Designing a nanobody against ribosomal protein uL18

How do you grip a helical surface where small alanines lie among long polar and charged side chains? An alanine offers only a methyl group to pack against, while its polar neighbours need partners to replace any water that a binder displaces. That is the problem posed by our target, large ribosomal subunit protein uL18 from Verrucomicrobiota.

Here is the target sequence: MKFLKKKELEQKRRWRVRAKVVGSAERPRLSLCLSNKHIYAQCIDDKLGKTLVSLCSTSKELAGEKLLPNVAGTQALGAKFGEKLKAAGISAVVFDRGSRRYHGCVKSFADAVRAAGINF

And here is the starting nanobody: QLQLVESGGGLVQPGGSLRLSCEASGSISGISLMAWYRQAPGKQRELVAWISSGGNTYYADSVKGRFTISRDNAKNTVYLQMNSLRPEDTAIYYCAAIRSRGDETEQHWGKGTPVTVSS

The predicted pose of the binder on its target:
């Protein structure tokens, strides 16, 4: 019973992800990946099949800051990624939350990207 | 409805200091970030700093070490302490709040307070 309930919830999340999050040049797809140790963000033009902008929590661009996959780390990465998006001429995106939910972390990242002036 | 009122702007010499205040009133629940932006003539509005509801802060590279954002929760007020001001800091400074309700996010703006750094 408990195992079937959890598997059913995971499947519902996968179905929601498969519902159309498609990026274009005008509104690229903003994707966030959280692992146990790292945060990875990318912005993708799905029509061209190309990543337009990316940033990993281990990137040298972060000047040695330790960004953990927690609320503070995702806020900091989101702020920096938003700056990077603006520098690349991107002002609007479609946010792809994925099938996994990190309640505070996903929200913290998104709010920081919005603060940089990115519309979604 | 949420209202944001900025104050503290003015004319200051290079190397001087100013403290900006932003008082929030009305419907303040659900605010996740309070932020300062600035817009110089002929340029795009840019993020300067924010403070989250949890107390985390962020600063643009151009102001790190010179500007400090802080909050007084009792007064629903966010401050921007600006030290070592430079002519390139000249701009209209705007307070903003990001508030989320369900899946929707709103960004609320103050009217702005001008800052001029000139000898």
């Amino acid at each position: 019973m408990k195992f079937l309930k959890k598997k059913e919830l995971e499947q519902k999340r996968r179905w929601r992800v498969r519902a159309k999050v498609v990026g274009s040049a005008e509104r690229p797809r903003l994707s966030l990946c959280l692992s146990n140790k790292h945060i990875y963000a990318q912005c993708i033009d799905d029509k061209l099949g190309k990543t337009l902008v990316s940033l990993c929590s281990t990137s040298k661009e972060l000047a040695g800051e330790k960004l953990l996959p927690n609320v503070a780390g995702t806020q900091a990465l989101g702020a920096k990624f938003g700056e990077k998006l603006k520098a690349a001429g991107i002002s609007a995106v479609v946010f792809d939350r994925g099938s996994r939910r990190y309640h505070g972390c996903v929200k913290s990242f998104a709010d920081a990207v919005r603060a940089a002036g990115i519309n979604f | 409805q949420l209202q944001l009122v900025e104050s503290g702007g003015g004319l200051v010499q290079p190397g001087g200091s100013l403290r900006l205040s932003c008082e929030a009133s009305g419907s303040i629940s659900g605010i996740s970030l309070m932020a300062w932006y600035r817009q110089a003539p002929g340029k795009q509005r840019e993020l300067v700093a924010w403070i989250s509801s949890g107390g985390n802060t962020y600063y643009a590279d151009s102001v790190k070490g010179r500007f400090t954002i802080s909050r007084d929760n009792a007064k629903n007020t966010v401050y921007l302490q600006m030290n070592s001001l430079r002519p390139e800091d000249t701009a209209i400074y705007y307070c903003a709040a990001i508030r989320s309700r369900g899946d929707e996010t709103e960004q609320h703006w103050g009217k702005g307070t001008p800052v001029t750094v000139s000898s």

All structures and changes in binding come from a computer model that evaluates predicted interfaces, and none is measured. Residues are numbered sequentially along each chain, without an antibody numbering scheme.

We begin with I98L, in the binder's CDR3 loop, where isoleucine rests against the target's D111, R114 and A115. The mutant scores far below the starting design and cannot be placed on the target with confidence. Leucine has the same size but branches differently, so shape may matter here. We keep the starting design.

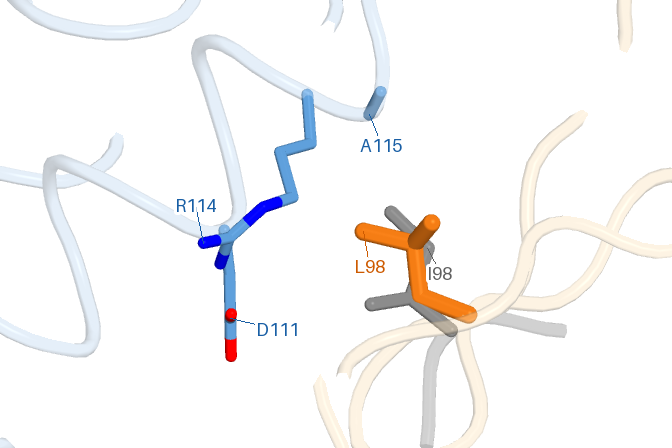
I98L beside target D111, R114 and A115, with the old side chain in gray, the new one in orange and target residues in blue. In every panel, a dashed line is a polar contact in that particular model; the text follows the consensus of the predictions, so the two can differ.

Round two tries L33F in CDR1, where leucine touches the target's D111. Predicted affinity decreases sharply, and no reliable arrangement of the complex emerges. Perhaps a rigid ring does not fit the space that leucine occupies. The leucine stays.

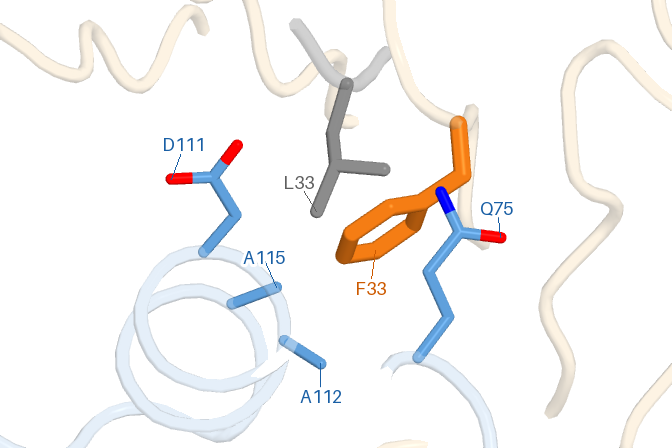
L33F with target Q75, D111, A112 and A115.

Round three makes T105Y in CDR3. The threonine both hydrogen-bonds to the target's R114 and lies against it. This mutation is predicted to improve binding. Tyrosine keeps the packing without the hydrogen bond, and its broad ring plausibly covers arginine better. Elsewhere, binder S52 gains a hydrogen bond to target Q75, while binder Y37 loses its packing against target A115. We carry T105Y forward.

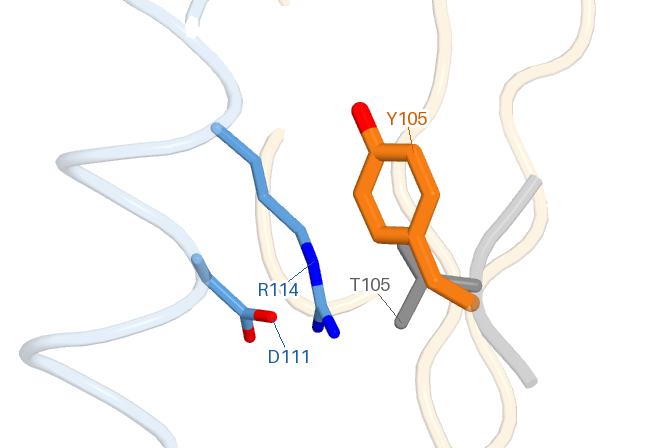
T105Y next to target D111 and R114.

Round four combines Y58A+D103P. The binder's Y58, in CDR2, lies against target A79 and E83 and hydrogen-bonds to the latter, while its D103, in CDR3, forms a salt bridge with target R97. The pair scores far below the best design so far, with no dependable placement. Losing the ring, losing the charge or stiffening the loop could each be responsible, and we keep neither mutation.

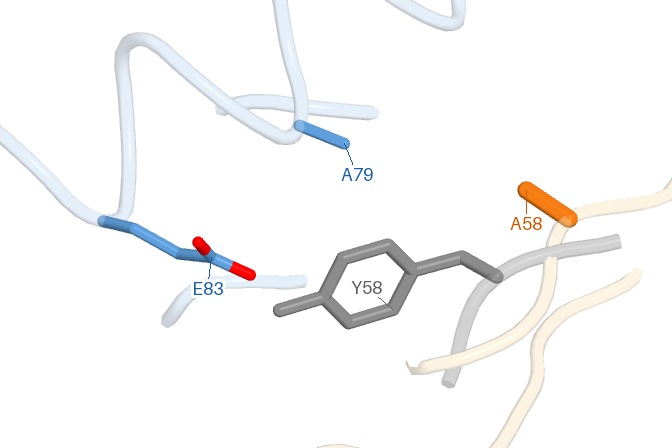
Y58A alongside target A79 and E83.

Round five tests W50M+Y58F, both in CDR2. The tryptophan touches target Q75, and the tyrosine contacts target A79 and E83. Predicted affinity is about unchanged. Methionine reaches target Q75 and A112, while phenylalanine gives up the hydrogen bond and rests on target A76, A79 and K80. The hydrogen bonds around target Q75 also rearrange. So the tyrosine hydroxyl seems dispensable, at least in this pairing, but the best design so far stays as it is.

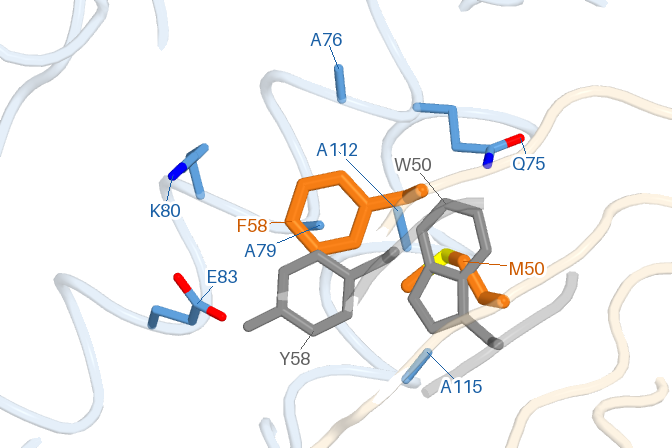
W50M+Y58F among target Q75, A76, A79, K80, E83 and A112.

In round six, S52L replaces the CDR2 serine that hydrogen-bonds to target Q75. The mutant is predicted to bind much more weakly, and its position on the target is uncertain. Leucine's side chain cannot make that bond and may crowd the glutamine, so we retain serine.

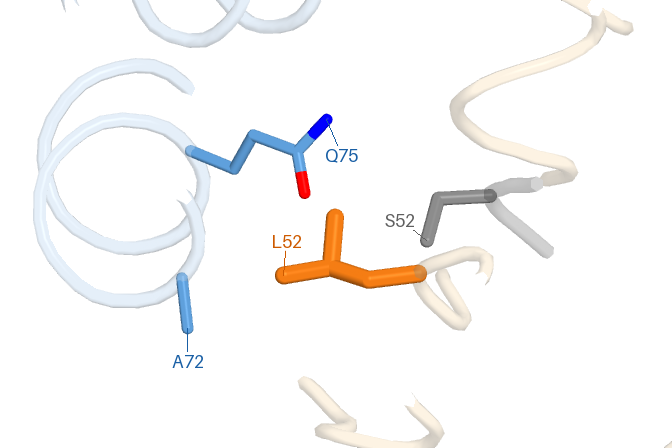
S52L near target A72 and Q75.

Round seven brings I98Y+G102W to CDR3. The isoleucine now touches target D111 and A115, and the glycine only grazes the target's Y102. Predicted affinity is lower. The new tyrosine contacts target A115, the tryptophan spreads across target F95, R97, R101, Y102 and V106, and binder S100 gains a hydrogen bond to target Y102. These added contacts do not explain the decline, and we drop the pair.

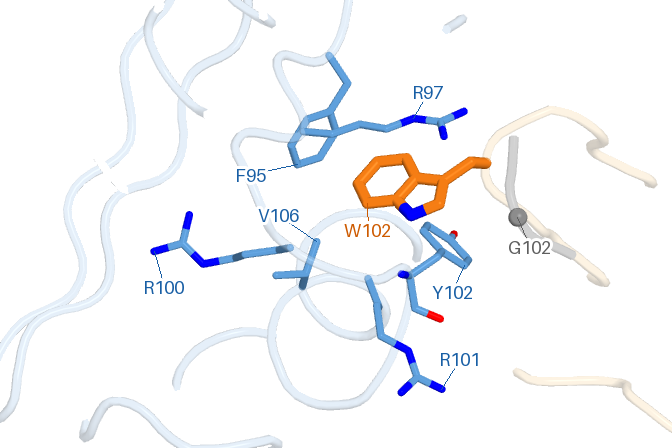
G102W with target F95, R97, R101, Y102 and V106, the old binder overlaid on the new pose.

Round eight makes Y58R alone, replacing the tyrosine that covers target A79 and E83. This is predicted to impair binding severely, and no convincing complex results. You might expect arginine to pair with target E83, but target K80 is also nearby, and a flexible, charged chain may be a poor substitute for a ring over alanine. Tyrosine remains.

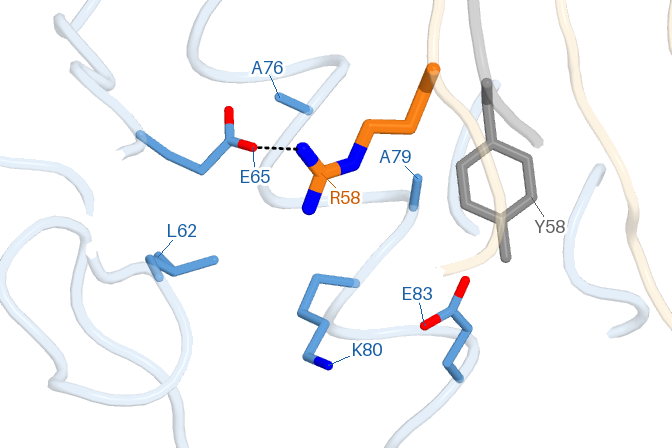
Y58R amid target E65, A76, A79, K80 and E83.

Round nine changes two tyrosines with Y58H+Y105Q. The first contacts target A79 and E83, and the second leans on target R114. The variant scores far below the best design so far and finds no trustworthy binding position. Both replacements are smaller and more polar, so lost packing is a plausible cause, though we cannot say at which site. We set both aside.

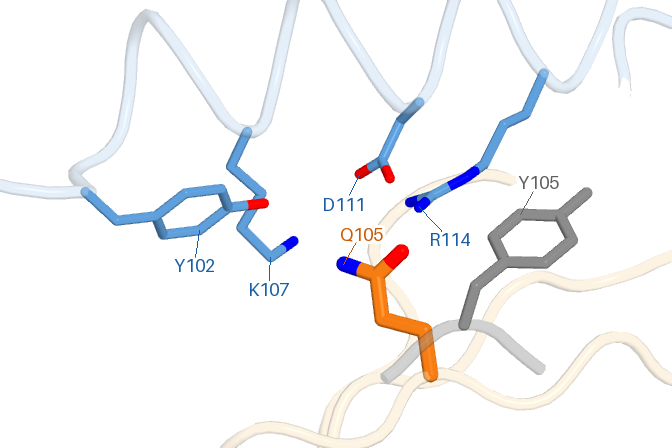
Y105Q near target D111 and R114, the variant overlaid on the earlier design's pose.

Round ten turns to S32R in CDR1, where serine hydrogen-bonds to target D111. Predicted affinity increases. Arginine forms a salt bridge with that aspartate and packs against both it and target K107, apparently outweighing repulsion from the lysine. Binder Y105 also gains a hydrogen bond to the backbone of target F120, while binder S100 loses one to target D111. The best design so far now carries S32R+T105Y.

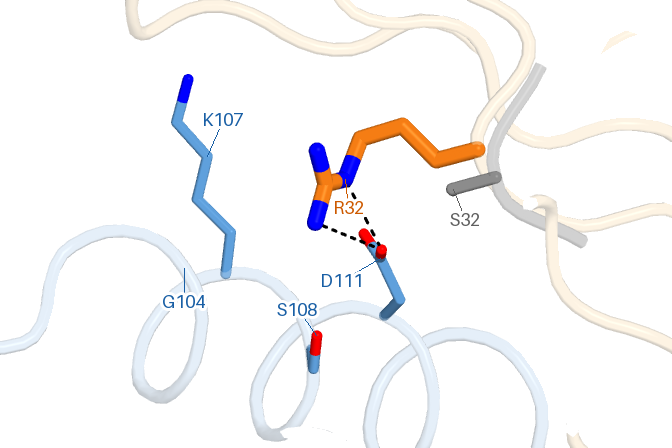
S32R with target G104, K107, S108 and D111.

In round eleven we try L33Q, again changing the leucine that sits against target D111. Predicted affinity is much lower, and the complex is poorly defined. Since neither an aromatic ring nor a polar amide substitutes well, this position may prefer a medium-sized aliphatic side chain. We keep leucine.

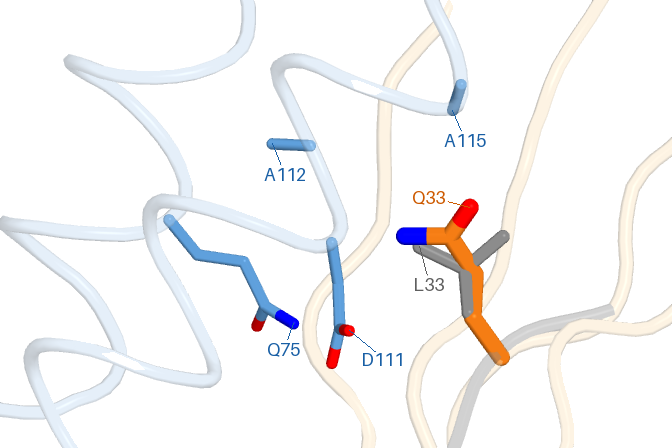
L33Q by target Q75, D111, A112 and A115, the variant overlaid on the earlier design's pose.

Round twelve pairs N56D+Y105F. The CDR2 asparagine touches target A72 and hydrogen-bonds to target Q75, while the tyrosine lies on target R114 and bonds to the backbone of target F120. Together they are predicted to impair binding greatly, leaving no reliable structure to inspect. Each mutation removes a hydrogen-bond donor while roughly preserving shape, so either donor could matter, as could the added charge. Neither is kept.

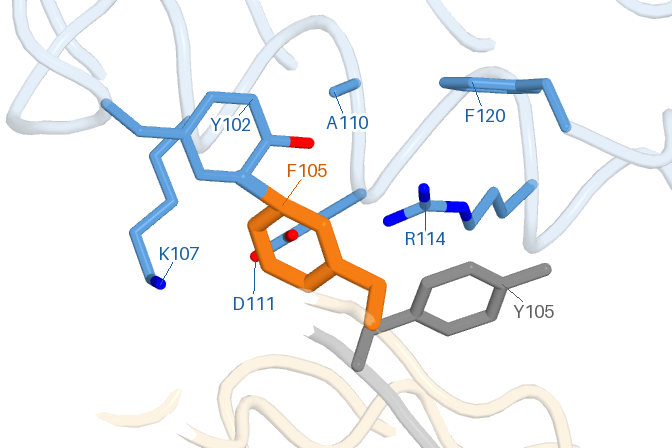
Y105F with target K107, D111, R114 and F120.

Round thirteen introduces G54E+I98F. The CDR2 glycine has no consistent contact with the target, and the isoleucine at this stage touches target D111. This variant is predicted to bind more tightly. Glutamate reaches target V71 and hydrogen-bonds to target Q75, and phenylalanine settles on target A115, although binder Y105 loses its bond to target F120. The new polar contact, the ring over alanine or both may be helping. Both mutations join the best design so far.

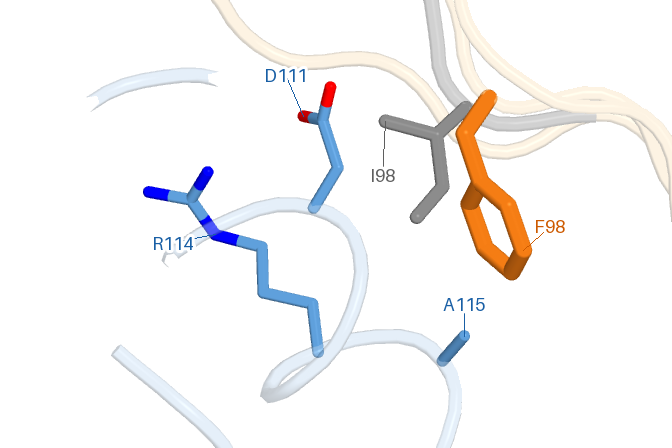
I98F beside target D111, R114 and A115.

Round fourteen tests R32D+D103Y. The arginine bridges to target D111 and lies along target K107, while binder D103 now only brushes target R97. Predicted affinity decreases steeply. The new aspartate pairs with target K107 but sits near the like charge of target D111, and the new tyrosine scarcely reaches target R97. The binder shifts: its E54 gains a salt bridge to target K107 but leaves target V71, and both its S52 and E54 lose their bonds to target Q75. Those losses may contribute, and we discard the pair.

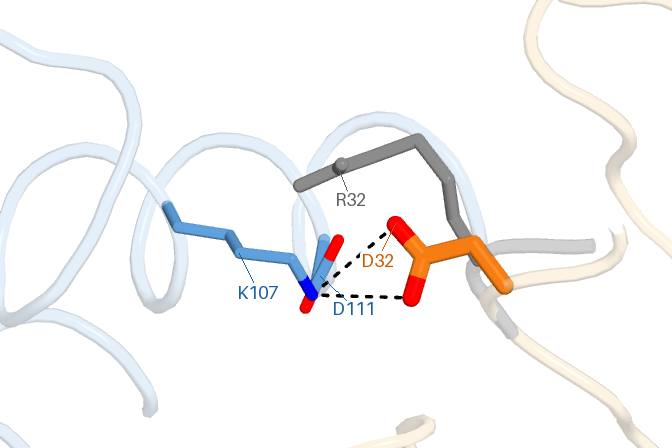
R32D, from R32D+D103Y, with target K107 and D111, the old binder overlaid on the new pose.

Round fifteen takes R32D by itself, removing the same arginine contacts with target K107 and D111. It scores below the best design so far. Again aspartate pairs with the lysine, the binder shifts, and the same contacts with target V71 and Q75 disappear, despite new packing against target D111 and A115. Which charge we pair with seems to influence how the whole binder sits. The milder decline also suggests that D103Y adds a cost in the previous round. Arginine stays.

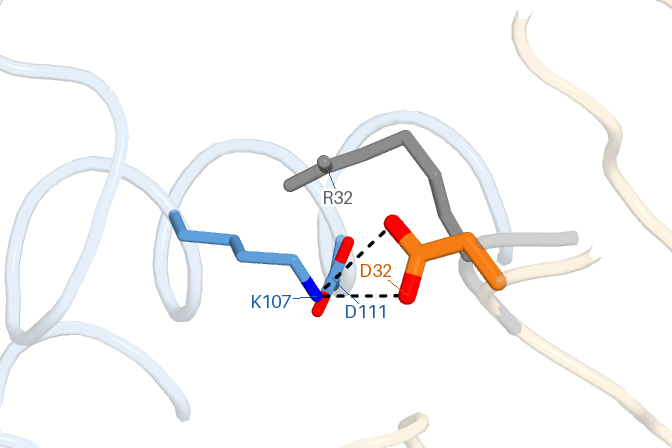
R32D alone with target K107 and D111, the old binder overlaid on the new pose.

Round sixteen makes R32D+R99L, changing the arginine at target K107 and D111 along with a CDR3 arginine that has no lasting target contact. The variant is predicted to bind more weakly. Leucine finds no steady partner either, and we see the same exchange of salt bridges, a shift and the same lost contacts. R32D probably accounts for the result, and we adopt neither mutation.

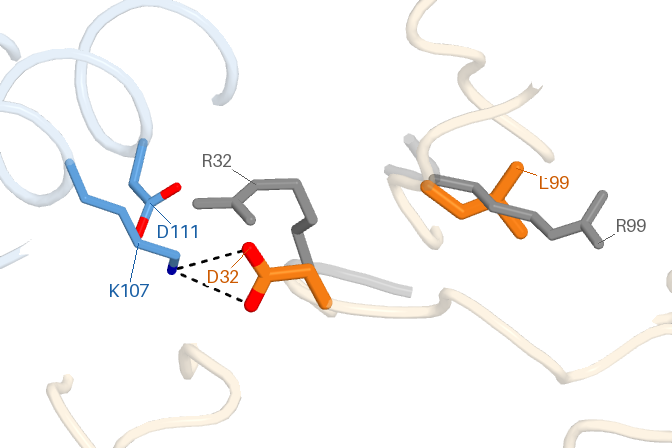
R32D+R99L with target K107 and D111, the old binder overlaid on the new pose.

Round seventeen tries S52T+Y58R. The serine hydrogen-bonds to target Q75, and the tyrosine engages target A79 and E83. Predicted affinity is far lower. Threonine hardly meets the glutamine, and arginine lies over target A76 and A79 without bridging to target E83. Binder E54 loses target V71 and Q75, and binder L33 loses target A115. Y58R is costly alone in an earlier design, so it may explain much of this. Both mutations are dropped.

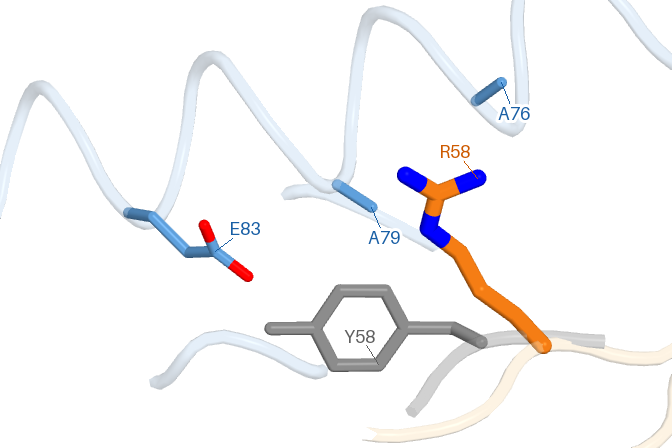
Y58R next to target A76, A79 and E83.

Round eighteen combines N56E+S100W. The asparagine contacts target A72 and hydrogen-bonds to target Q75, while the CDR3 serine just skims target K107. The pair scores far below the best design so far. Tryptophan packs against target Y102, K107 and A110 and hydrogen-bonds to target D111, but glutamate keeps only the contact with target A72. Packing elsewhere is lost at target V71, A112 and A115. The new contacts may come at the expense of the existing fit, and we keep neither mutation.

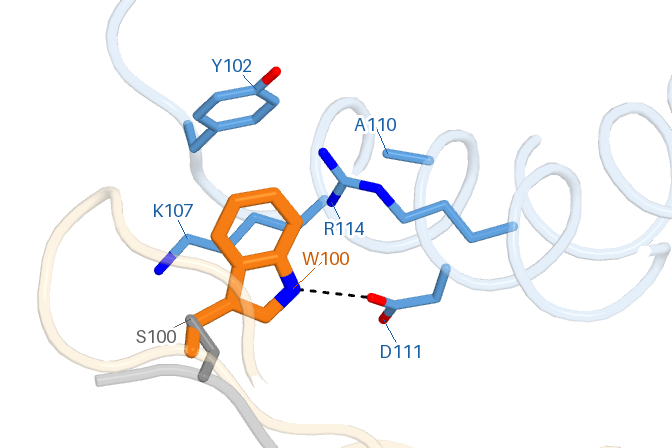
S100W among target Y102, K107, A110, D111 and R114.

The best design overall carries S32R+G54E+I98F+T105Y. It scores far above the starting nanobody, and its interface is predicted with confidence.

Here is its sequence: QLQLVESGGGLVQPGGSLRLSCEASGSISGIRLMAWYRQAPGKQRELVAWISSEGNTYYADSVKGRFTISRDNAKNTVYLQMNSLRPEDTAIYYCAAFRSRGDEYEQHWGKGTPVTVSS

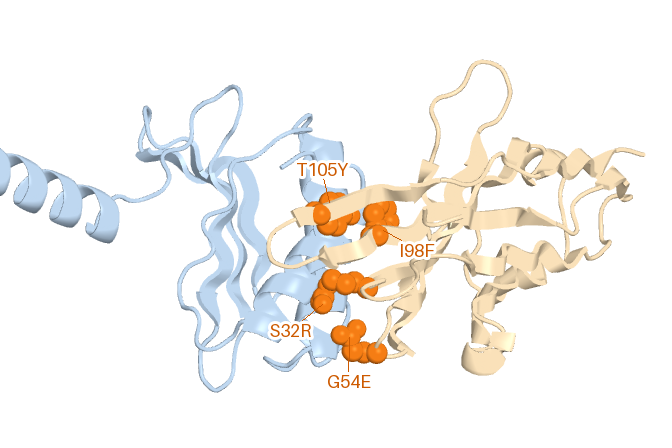
The whole final complex, with the target in pale blue, the binder in pale orange and the side chains that differ from the start as orange spheres.

So what does this target want from a binder? Around target D111, R114 and A115, the predictions favor arginine at binder position 32 for a salt bridge, leucine at 33 for packing, and tyrosine at 105 against the target's arginine. Phenylalanine at binder position 98 covers target A115, though its support comes only in combination with G54E. Around target Q75, they favor hydrogen bonds from binder S52, E54 and N56, with binder W50 packed alongside. Over target A79, they favor tyrosine at binder position 58, with phenylalanine tolerated together with W50M.

The predictions argue against aspartate at binder position 32, phenylalanine or glutamine at 33, leucine at 52 or 98, and arginine at 58. Pairs that put an acid at 56 or a new tryptophan in CDR3 also score below the designs they come from. A new contact, then, is best judged by what happens to the rest of the predicted interface.